# Substitutions in a minibinder against a Moranbacteria UPF0102 protein

The target was UPF0102 protein UY41_C0005G0011 from Candidatus Moranbacteria.

Target sequence: MTKMSPYEGFLHIKMKLFYPAKTNNLNKTGVGGLGEVVAAEYLREKGYRIVETNFRNRIGRQIGEIDIVAYKKDFLVFIEVKSRVWNENFEILPEENITPSKIRKLQKTIQLYIKLHKLWEKKWRLDAVTVIFDKDLKKTKIRHLPDIFI

Starting minibinder sequence: MSEKEYKKEMKPLQKEMNEINKRRGPYDLKIFNPPKGESQKEDEARYQRLTAKLEEVNKEKDKVDAKMDALYEKYKQ

This is the structural model for those sequences.
């Protein structure tokens, strides 16, 4: 007997409220934006206080990005959000894997964030949240990996 | 307790935590980077298998976390 995650399906109604009308046939960036909204709502329901979304800043020649910055009590939590969609054949649509270089870039961006906001004394961690949509973008499954180690 | 004593007692716990995290990292990466072409059923089965392995490692991590927390509370009092 397979036990379902308590987070499966609980955002179904909220998904309708946050689904943009004009993204029905758009590229994966539209789904990525929806996934970040879903992740933020999930985190709020779990007691996280969202401080900032979509932080961007230069790190040398590149742009560093952090999807969500939040607090859980006194813990500063940086969240990487990954959105995925099941197709009509119940396959996960292809996405690029996260490489060690992408992870190092995220770590550099986190350090920049800490410097800019003078948060050197704060305990912090990096979390991953994967939001998996069905093909109709009506149901979601959320996988939350706290404190990922790289 | 002094800051010096705290740091001395915390160091081996931090080392133990780092070793635990090294065992955890490969499972995190596998969960985060699923293979292409899996069915939903195959992906769920792999996720359950990998998270079960993470839970085993996390039990060890929880024990070390509790020791680190207790030491911090002793230091702050």
């Amino acid at each position: 007997m397979t036990k379902m995650s308590p987070y499966e399906g609980f955002l179904h109604i909220k998904m309708k409220l946050f689904y943009p009308a004009k993204t029905n046939n758009l590229n994966k960036t539209g789904v990525g934006g929806l996934g970040e909204v879903v992740a933020a709502e999930y985190l709020r329901e779990k007691g996280y206080r969202i401080v900032e979304t979509n932080f961007r800043n230069r790190i040398g020649r590149q742009i560093g990005e952090i999807d969500i910055v939040a607090y859980k009590k006194d813990f500063l939590v940086f969240i990487e959000v990954k959105s995925r969609v099941w197709n009509e054949n119940f396959e996960i649509l292809p996405e690029e894997n996260i490489t060690p270089s992408k992870i190092r870039k995220l770590q550099k961006t986190i350090q920049l964030y800490i410097k800019l906001h003078k948060l050197w004394e704060k305990k912090w961690r990096l979390d991953a949240v994967t939001v998996i949509f069905d093909k109709d973008l009506k149901k979601t499954k959320i996988r939350h990996l706290p404190d990922i180690f790289i | 307790m002094s800051e010096k004593e705290y740091k001395k007692e915390m160091k081996p716990l931090q080392k133990e935590m780092n070793e635990i995290n090294k065992r955890r990292g490969p499972y995190d990466l596998k969960i985060f980077n699923p293979p292409k072409g899996e069915s939903q059923k195959e992906d769920e089965a792999r996720y359950q298998r990998l998270t079960a392995k993470l839970e085993e490692v996390n039990k060890e991590k929880d024990k070390v976390d509790a020791k680190m927390d207790a030491l911090y509370e002793k230091y702050k009092q």

All structures and binding changes described here were computed from predicted interfaces, not measured.

## 1. Asp43Tyr

Asp43Tyr, in the binder's second helix, underperformed in silico against the starting design, which was the initial reference. Asp43 had formed a salt bridge with target Arg143 and packed against target Trp86 and Ile92. The mutant could not be placed on the target with confidence. A bulky, neutral tyrosine cannot make that charge pair, which may explain the loss.

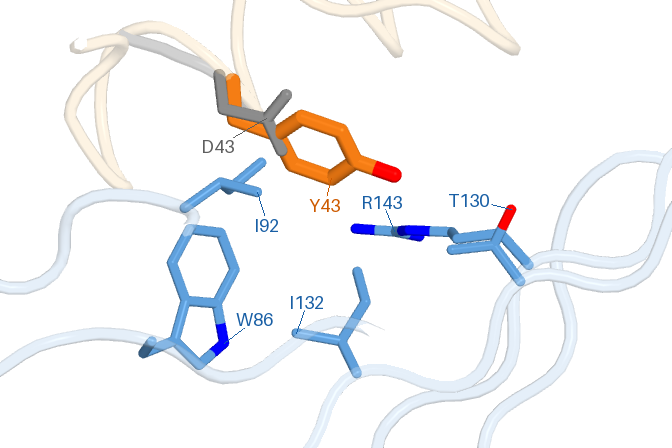
Asp43Tyr is shown with the old side chain in gray, the new one in orange, and target residues including Trp86, Ile92 and Arg143 in blue. Dashes in these pictures mark polar contacts in a single prediction; only those that persist from model to model count as bonds in the text.

## 2. Asp28Glu and Phe32Gln

Computed binding went down when Asp28Glu and Phe32Gln were combined in the first helix. Asp28 had rested on target Ile148 and hydrogen-bonded to the backbone of target Phe149, while Phe32 lay against target Ile98 and Ala128. No reliable complex emerged for the mutant. A polar glutamine probably suited that hydrophobic patch poorly, although the longer acid at position 28 could also have contributed.

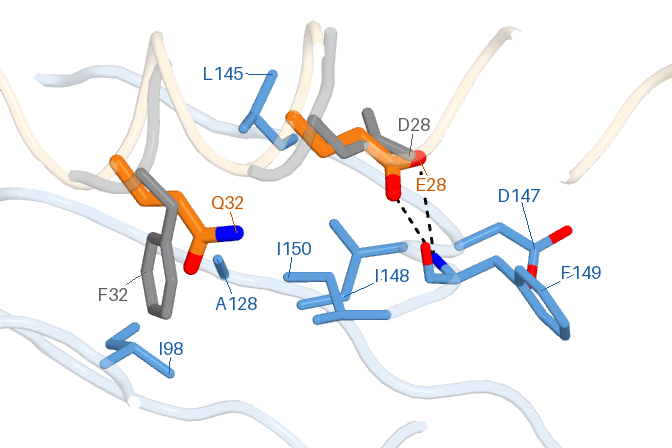
Phe32Gln and Asp28Glu are shown with target residues including Ile98, Ala128, Ile148 and Phe149.

## 3. Asn33Gln

The Asn33Gln mutant, altered in the loop between the binder's helices, was predicted to bind more weakly. Asn33 had packed against target Asn97 and Ile98 and hydrogen-bonded to the latter's backbone. Glutamine carries the same amide one carbon further out, so the bond may have depended on the shorter reach. The mutant's own placement was uncertain.

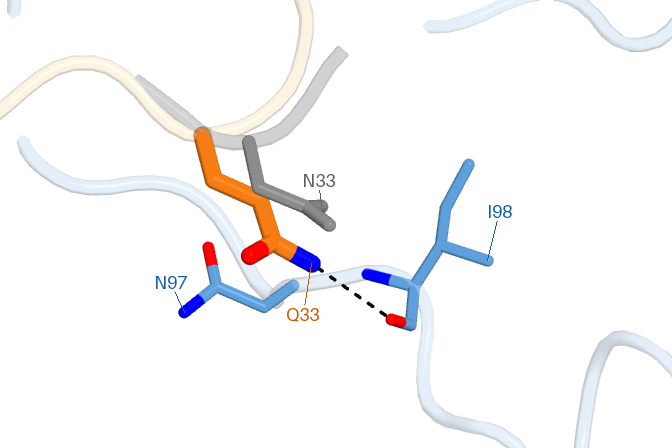
Asn33Gln is shown beside target Asn97 and Ile98.

## 4. Asn21Glu

Asn21Glu, in the first helix, left predicted affinity about the same and was not kept. Asn21 had leaned on target Phe149, which the glutamate only grazed. Elsewhere, binder Asp43 gained a salt bridge with target Arg84, and binder Gln40 lost its backbone hydrogen bond with target Phe90. These changes may have offset one another.

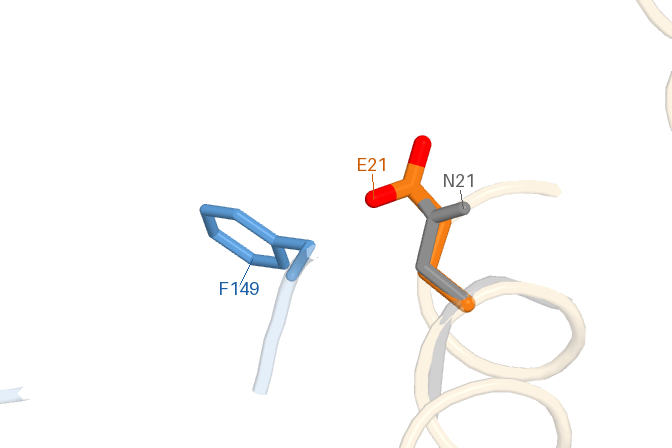
Asn21Glu is shown beside target Phe149.

## 5. Ser39Tyr

With Ser39Tyr in the binder's loop, predicted affinity fell sharply. Ser39 had only brushed target Trp86, Phe90 and Glu91, and the mutant had no dependable binding position. Such light contacts do not account for so large a loss, though the loop may have lacked room for an aromatic ring.

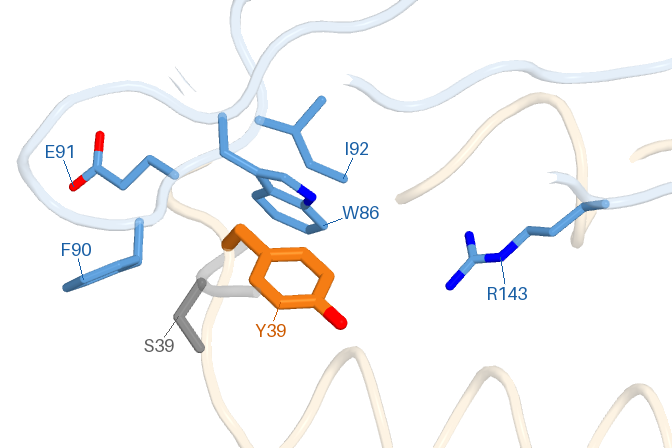
Ser39Tyr is laid onto the earlier design's pose, near target Trp86, Phe90 and Glu91.

## 6. Arg24Glu

Computed binding held roughly steady after the charge reversal Arg24Glu in the first helix, and the reference stayed as it was. Arg24 had hydrogen-bonded to the backbone of target Pro146, whereas Glu24 formed a salt bridge with target Lys141. The binder also sat differently on the target, so the tie probably reflected more than a local exchange of bonds.

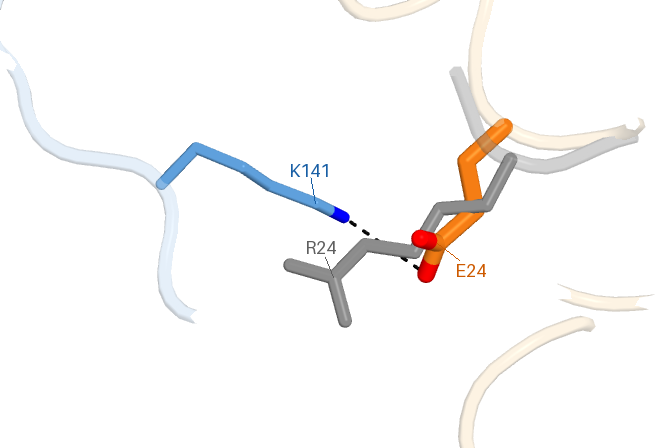
Arg24Glu is shown with target Lys141, with the old binder laid onto the new pose.

## 7. Glu44Pro and Lys61Gln

A mutant with Glu44Pro and Lys61Gln, both in the second helix, underperformed badly in silico. Glu44 had formed salt bridges with target Lys141 and Arg143, and Lys61 with target Asp147. The mutant lacked both charges and gave no trustworthy complex. Lost charge pairing or a helix distorted by proline could have been responsible, and the two substitutions' shares could not be separated.

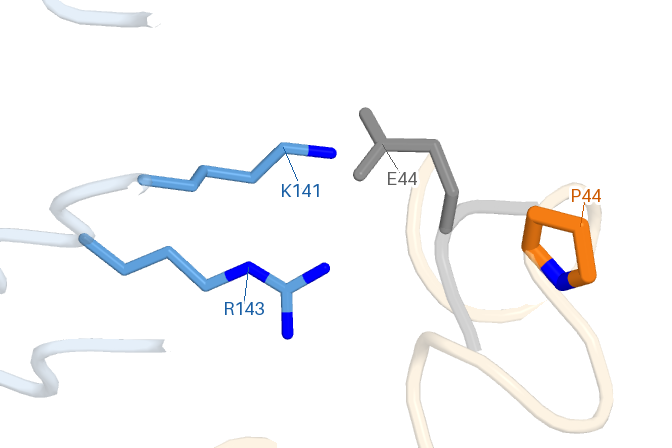
Glu44Pro is laid onto the earlier design's pose, beside target Lys141 and Arg143.

## 8. Asn33Lys

Predicted affinity fell with the loop substitution Asn33Lys. The mutant's position was unresolved, but a long, charged lysine seemed unlikely to reproduce the asparagine's fit against target Asn97 and the backbone of target Ile98. Together with Asn33Gln, this suggested a preference for a short amide.

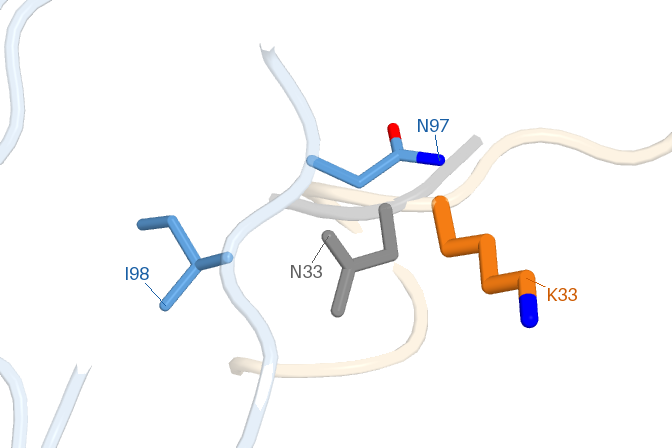
Asn33Lys is shown beside target Asn97 and Ile98.

## 9. Tyr47Gln

Tyr47Gln, in the second helix, was predicted to bind more weakly than the reference, still the starting design. Tyr47 had packed against target Arg143, and the mutant was not confidently positioned. An aromatic ring offers arginine a broad, flat surface that flexible glutamine probably could not replace.

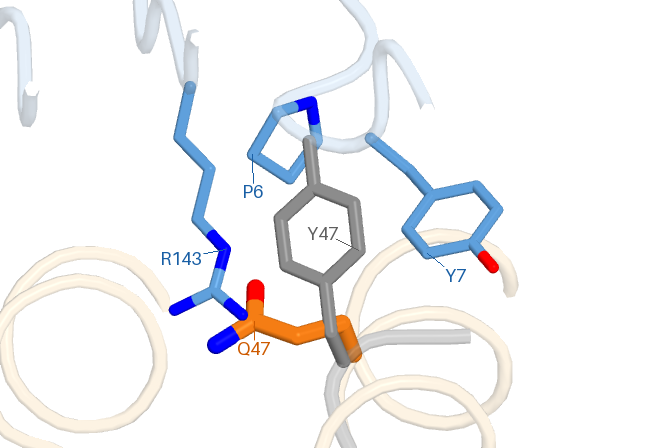
Tyr47Gln is shown with target Pro6, Tyr7 and Arg143.

## 10. Tyr47Phe

Tyr47Phe, at the same position, was predicted to bind much more tightly and became the reference. Phe47 kept the contact with target Arg143 and also packed against target Tyr7 and Glu8. The substitution removed only a hydroxyl group, which may have been costly to bury or may have kept the ring from settling against those residues.

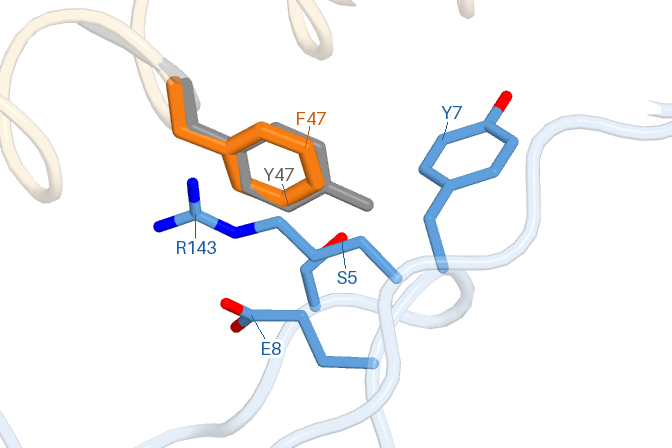
Tyr47Phe is shown with target Ser5, Tyr7, Glu8 and Arg143.

## 11. Glu44Trp

Computed binding went down steeply with Glu44Trp in the second helix. In the new reference, Glu44 had formed a salt bridge with target Lys141, and the mutant yielded no credible arrangement. This single substitution showed that position 44 was sensitive by itself, probably because a large neutral ring was a poor replacement for an acid beside basic target residues.

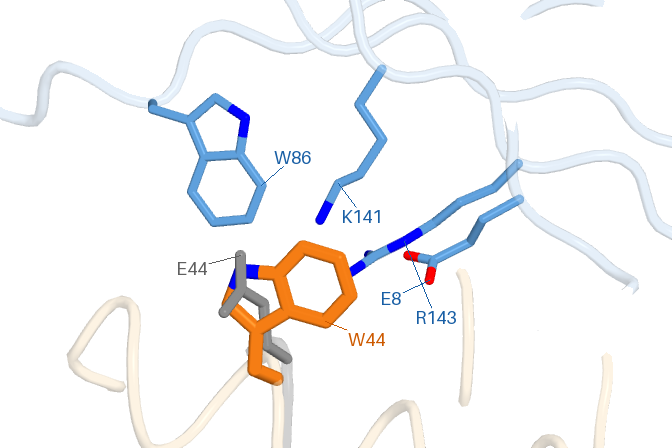
Glu44Trp is laid onto the earlier design's pose, with target Glu8, Trp86, Lys141 and Arg143.

## 12. Gly25Ser and Phe32Leu

The first-helix pair Gly25Ser and Phe32Leu outperformed the reference in silico, and both were carried forward alongside Phe47. Gly25 had scarcely reached target Phe149, whereas Ser25 packed against it and hydrogen-bonded to its backbone. Leu32 preserved the phenylalanine's backbone hydrogen bond to target Lys82 and its packing against target Ile98 and Ala128, and added contact with target Leu145. The gain could have come from the serine's new contacts, the leucine's hydrophobic fit, or both.

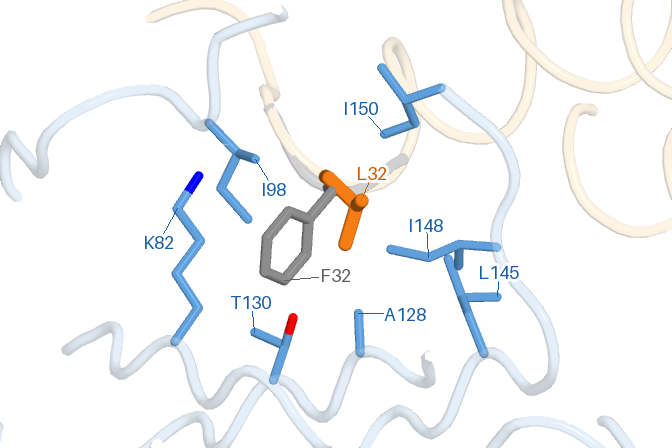
Phe32Leu is shown with target residues including Lys82, Ile98, Ala128 and Leu145.

## 13. Phe47Trp

Phe47Trp, in the second helix, roughly matched the reference in silico, so phenylalanine stayed. Tryptophan lay against the same target residues, Tyr7, Glu8 and Arg143. The site apparently accepted a larger aromatic ring without rewarding the extra surface.

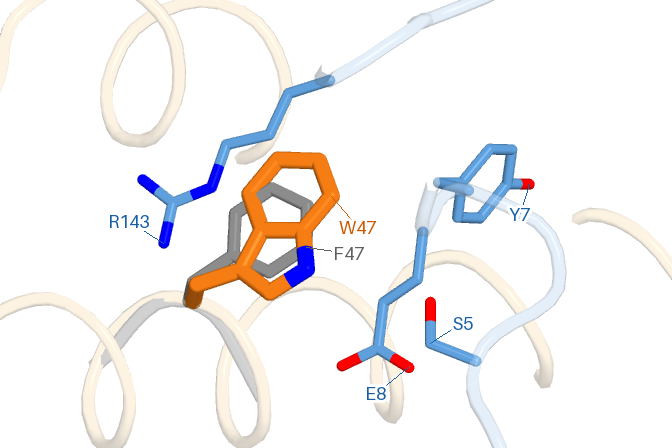
Phe47Trp is shown with target Ser5, Tyr7, Glu8 and Arg143.

## 14. Leu32Glu and Glu38Asp

Combining Leu32Glu in the first helix with Glu38Asp in the loop made predicted affinity fall a long way. Leu32 had covered target Ile98, Ala128 and Leu145, while Glu38 had only skimmed target Trp86, Phe90 and Ile92. The mutant had no well-defined binding mode. A charge on the hydrophobic patch was the likelier cause, although neither substitution was tested alone.

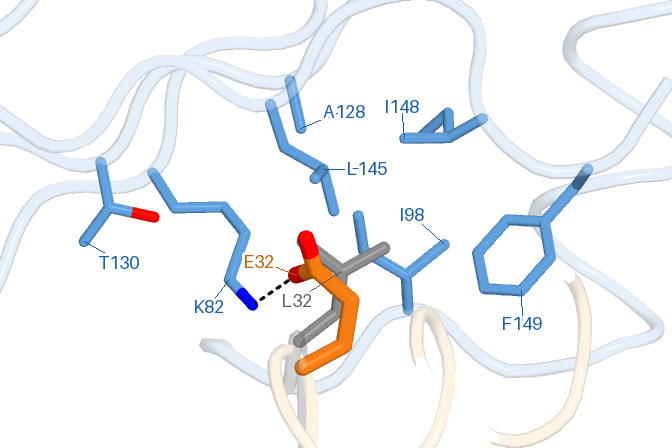
Leu32Glu is shown with target residues including Lys82, Ile98, Ala128 and Leu145.

## 15. Ile31His and Glu44Met

With Ile31His in the first helix and Glu44Met in the second, the binder was predicted to bind far more weakly. Ile31 had packed against target Leu145, and Glu44 had paired with target Lys141 and Arg143 despite the like charge of target Glu8 nearby. The mutant's contacts could not be assigned reliably. Loss of the acid fitted the earlier results at position 44, but a more polar residue at 31 may also have hurt.

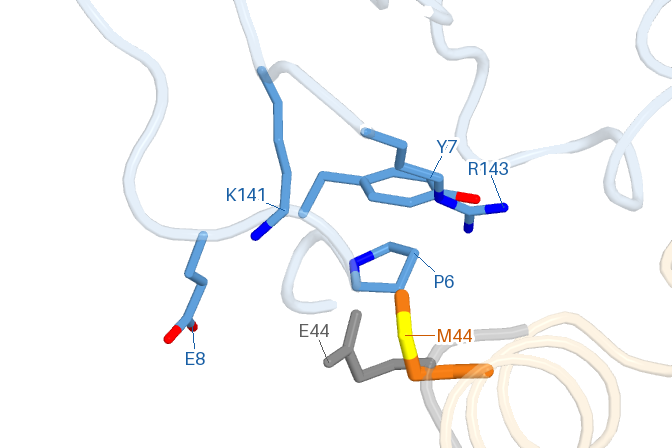
Glu44Met is shown with target residues including Glu8, Lys141 and Arg143.

## 16. Asp28Phe

Computed binding went up with Asp28Phe in the first helix, and this mutant became the reference. Asp28 had touched target Ile148 and hydrogen-bonded to the backbone of target Phe149. The phenylalanine instead spread across target Leu145, Ile148, Phe149 and Ile150. Binder Arg24 and Ser25 also lost their hydrogen bonds to the target backbone at Pro146 and Phe149, respectively. Covering this hydrophobic stretch was apparently worth more than the polar contacts given up.

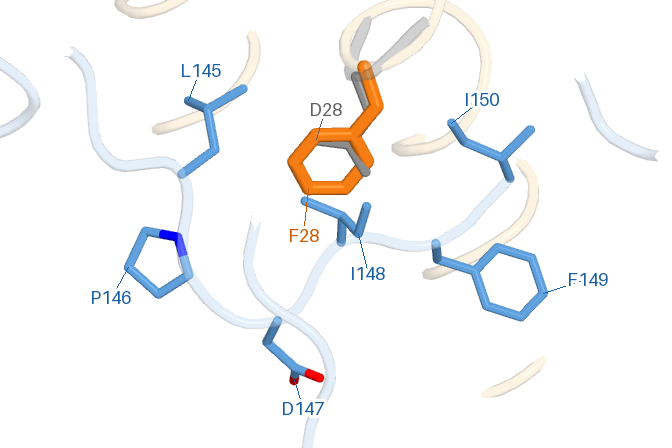
Asp28Phe is shown with target residues Leu145 through Ile150.

## 17. Gln48Glu

Predicted affinity barely moved with Gln48Glu in the second helix, and the substitution was not kept. Gln48 had hydrogen-bonded to target Glu8, while the glutamate made no consistent target contact. That bond seemed to contribute little, perhaps because water could replace it.

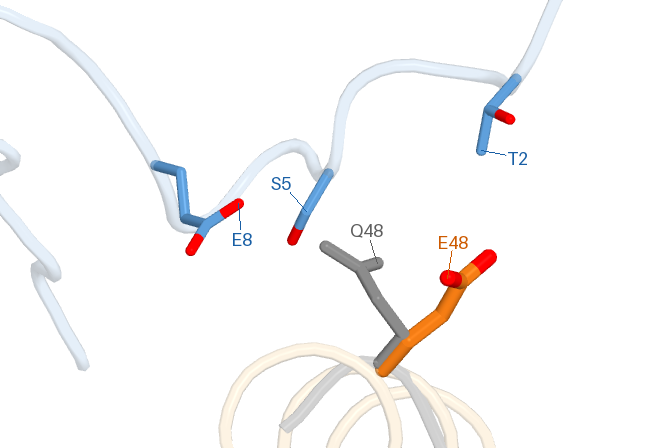
Gln48Glu is shown with target Thr2, Ser5 and Glu8.

## 18. Gln48Ile

Gln48Ile performed about as well as the reference in silico, and glutamine was retained. Isoleucine gave up the hydrogen bond to target Glu8 and found no lasting partner. Elsewhere, binder Leu29 traded target Ile150 for Pro100, binder Leu32 and Lys61 gained packing against target Ile148 and Asp147, respectively, and binder Asn21 and Ser25 lost theirs against target Phe149. The tolerance of both an acid and a hydrophobic residue suggested that position 48 was peripheral.

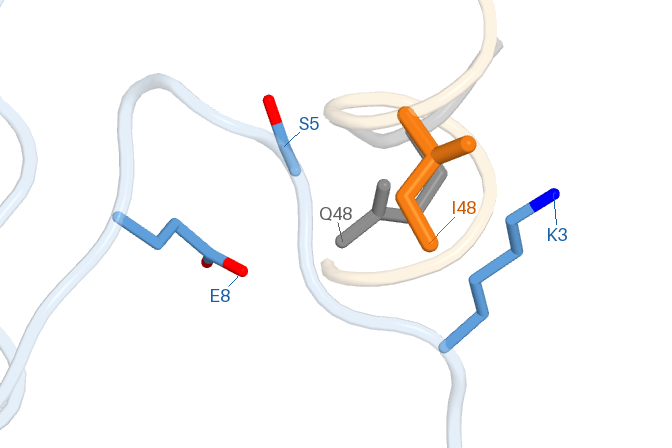
Gln48Ile is shown with target Lys3, Ser5 and Glu8.

## 19. Ser25Asp and Gln40Ser

Ser25Asp in the first helix and Gln40Ser in the second together sent computed binding sharply down. Asp25 still packed against target Phe149, and Ser40 against target Trp86. However, binder Phe28 and Leu29 lost their packing against target Ile150, and binder Asn21 came away from target Phe149, which Leu29 now reached. A charge beside this hydrophobic stretch may have unsettled it, but the contacts only partly explained so large a drop, and neither substitution was isolated.

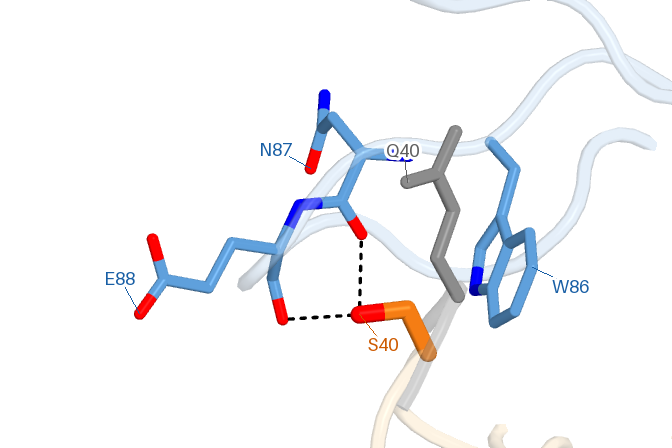
Gln40Ser is shown with target Trp86, Asn87 and Glu88, with the old binder laid onto the new pose.

## The resulting design and what the predictions favored

The best design was the mutant from trial 16, carrying Gly25Ser, Asp28Phe, Phe32Leu and Tyr47Phe. It had a confidently modelled interface and was predicted to bind much more tightly than the starting design.

Final sequence: MSEKEYKKEMKPLQKEMNEINKRRSPYFLKILNPPKGESQKEDEARFQRLTAKLEEVNKEKDKVDAKMDALYEKYKQ

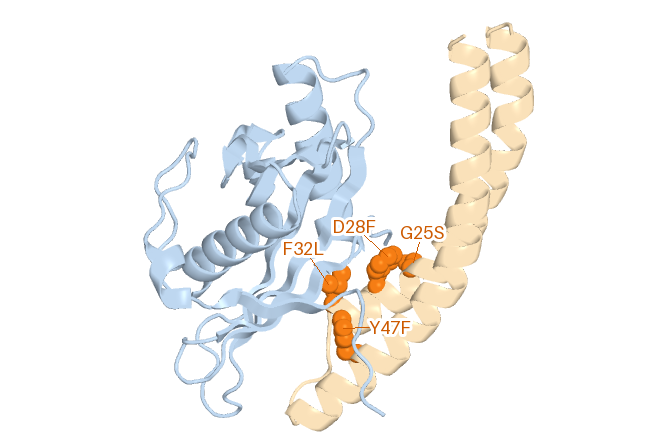
The final complex is shown with the target in pale blue, the binder in pale orange, and side chains that differ from the start as orange spheres.

The predictions favored a hydrophobic face on the binder's first helix. Phe28 covered target Leu145 and Ile148 to Ile150, Ile31 met target Leu145, and Leu32 also reached target Ile98 and Ala128. Leu32 was favored jointly with a small, neutral serine at 25. On the second helix, position 47 did best with an aromatic ring lacking a hydroxyl, either phenylalanine or tryptophan, against target Tyr7, Glu8 and Arg143.

Around this packing, the predictions favored keeping the binder's acids Asp43 and Glu44 opposite target Arg84, Lys141 and Arg143, and its short Asn33 amide at the backbone of target Ile98. Binder positions 21, 24 and 48 tolerated the substitutions tried.

The predictions argued against replacing either acid, lengthening residue 33, or putting a bulky ring at 39 or glutamine at 47. Polar or charged replacements at 31 and 32, and an acid at 25, also looked unfavorable, though that evidence came only from double mutants.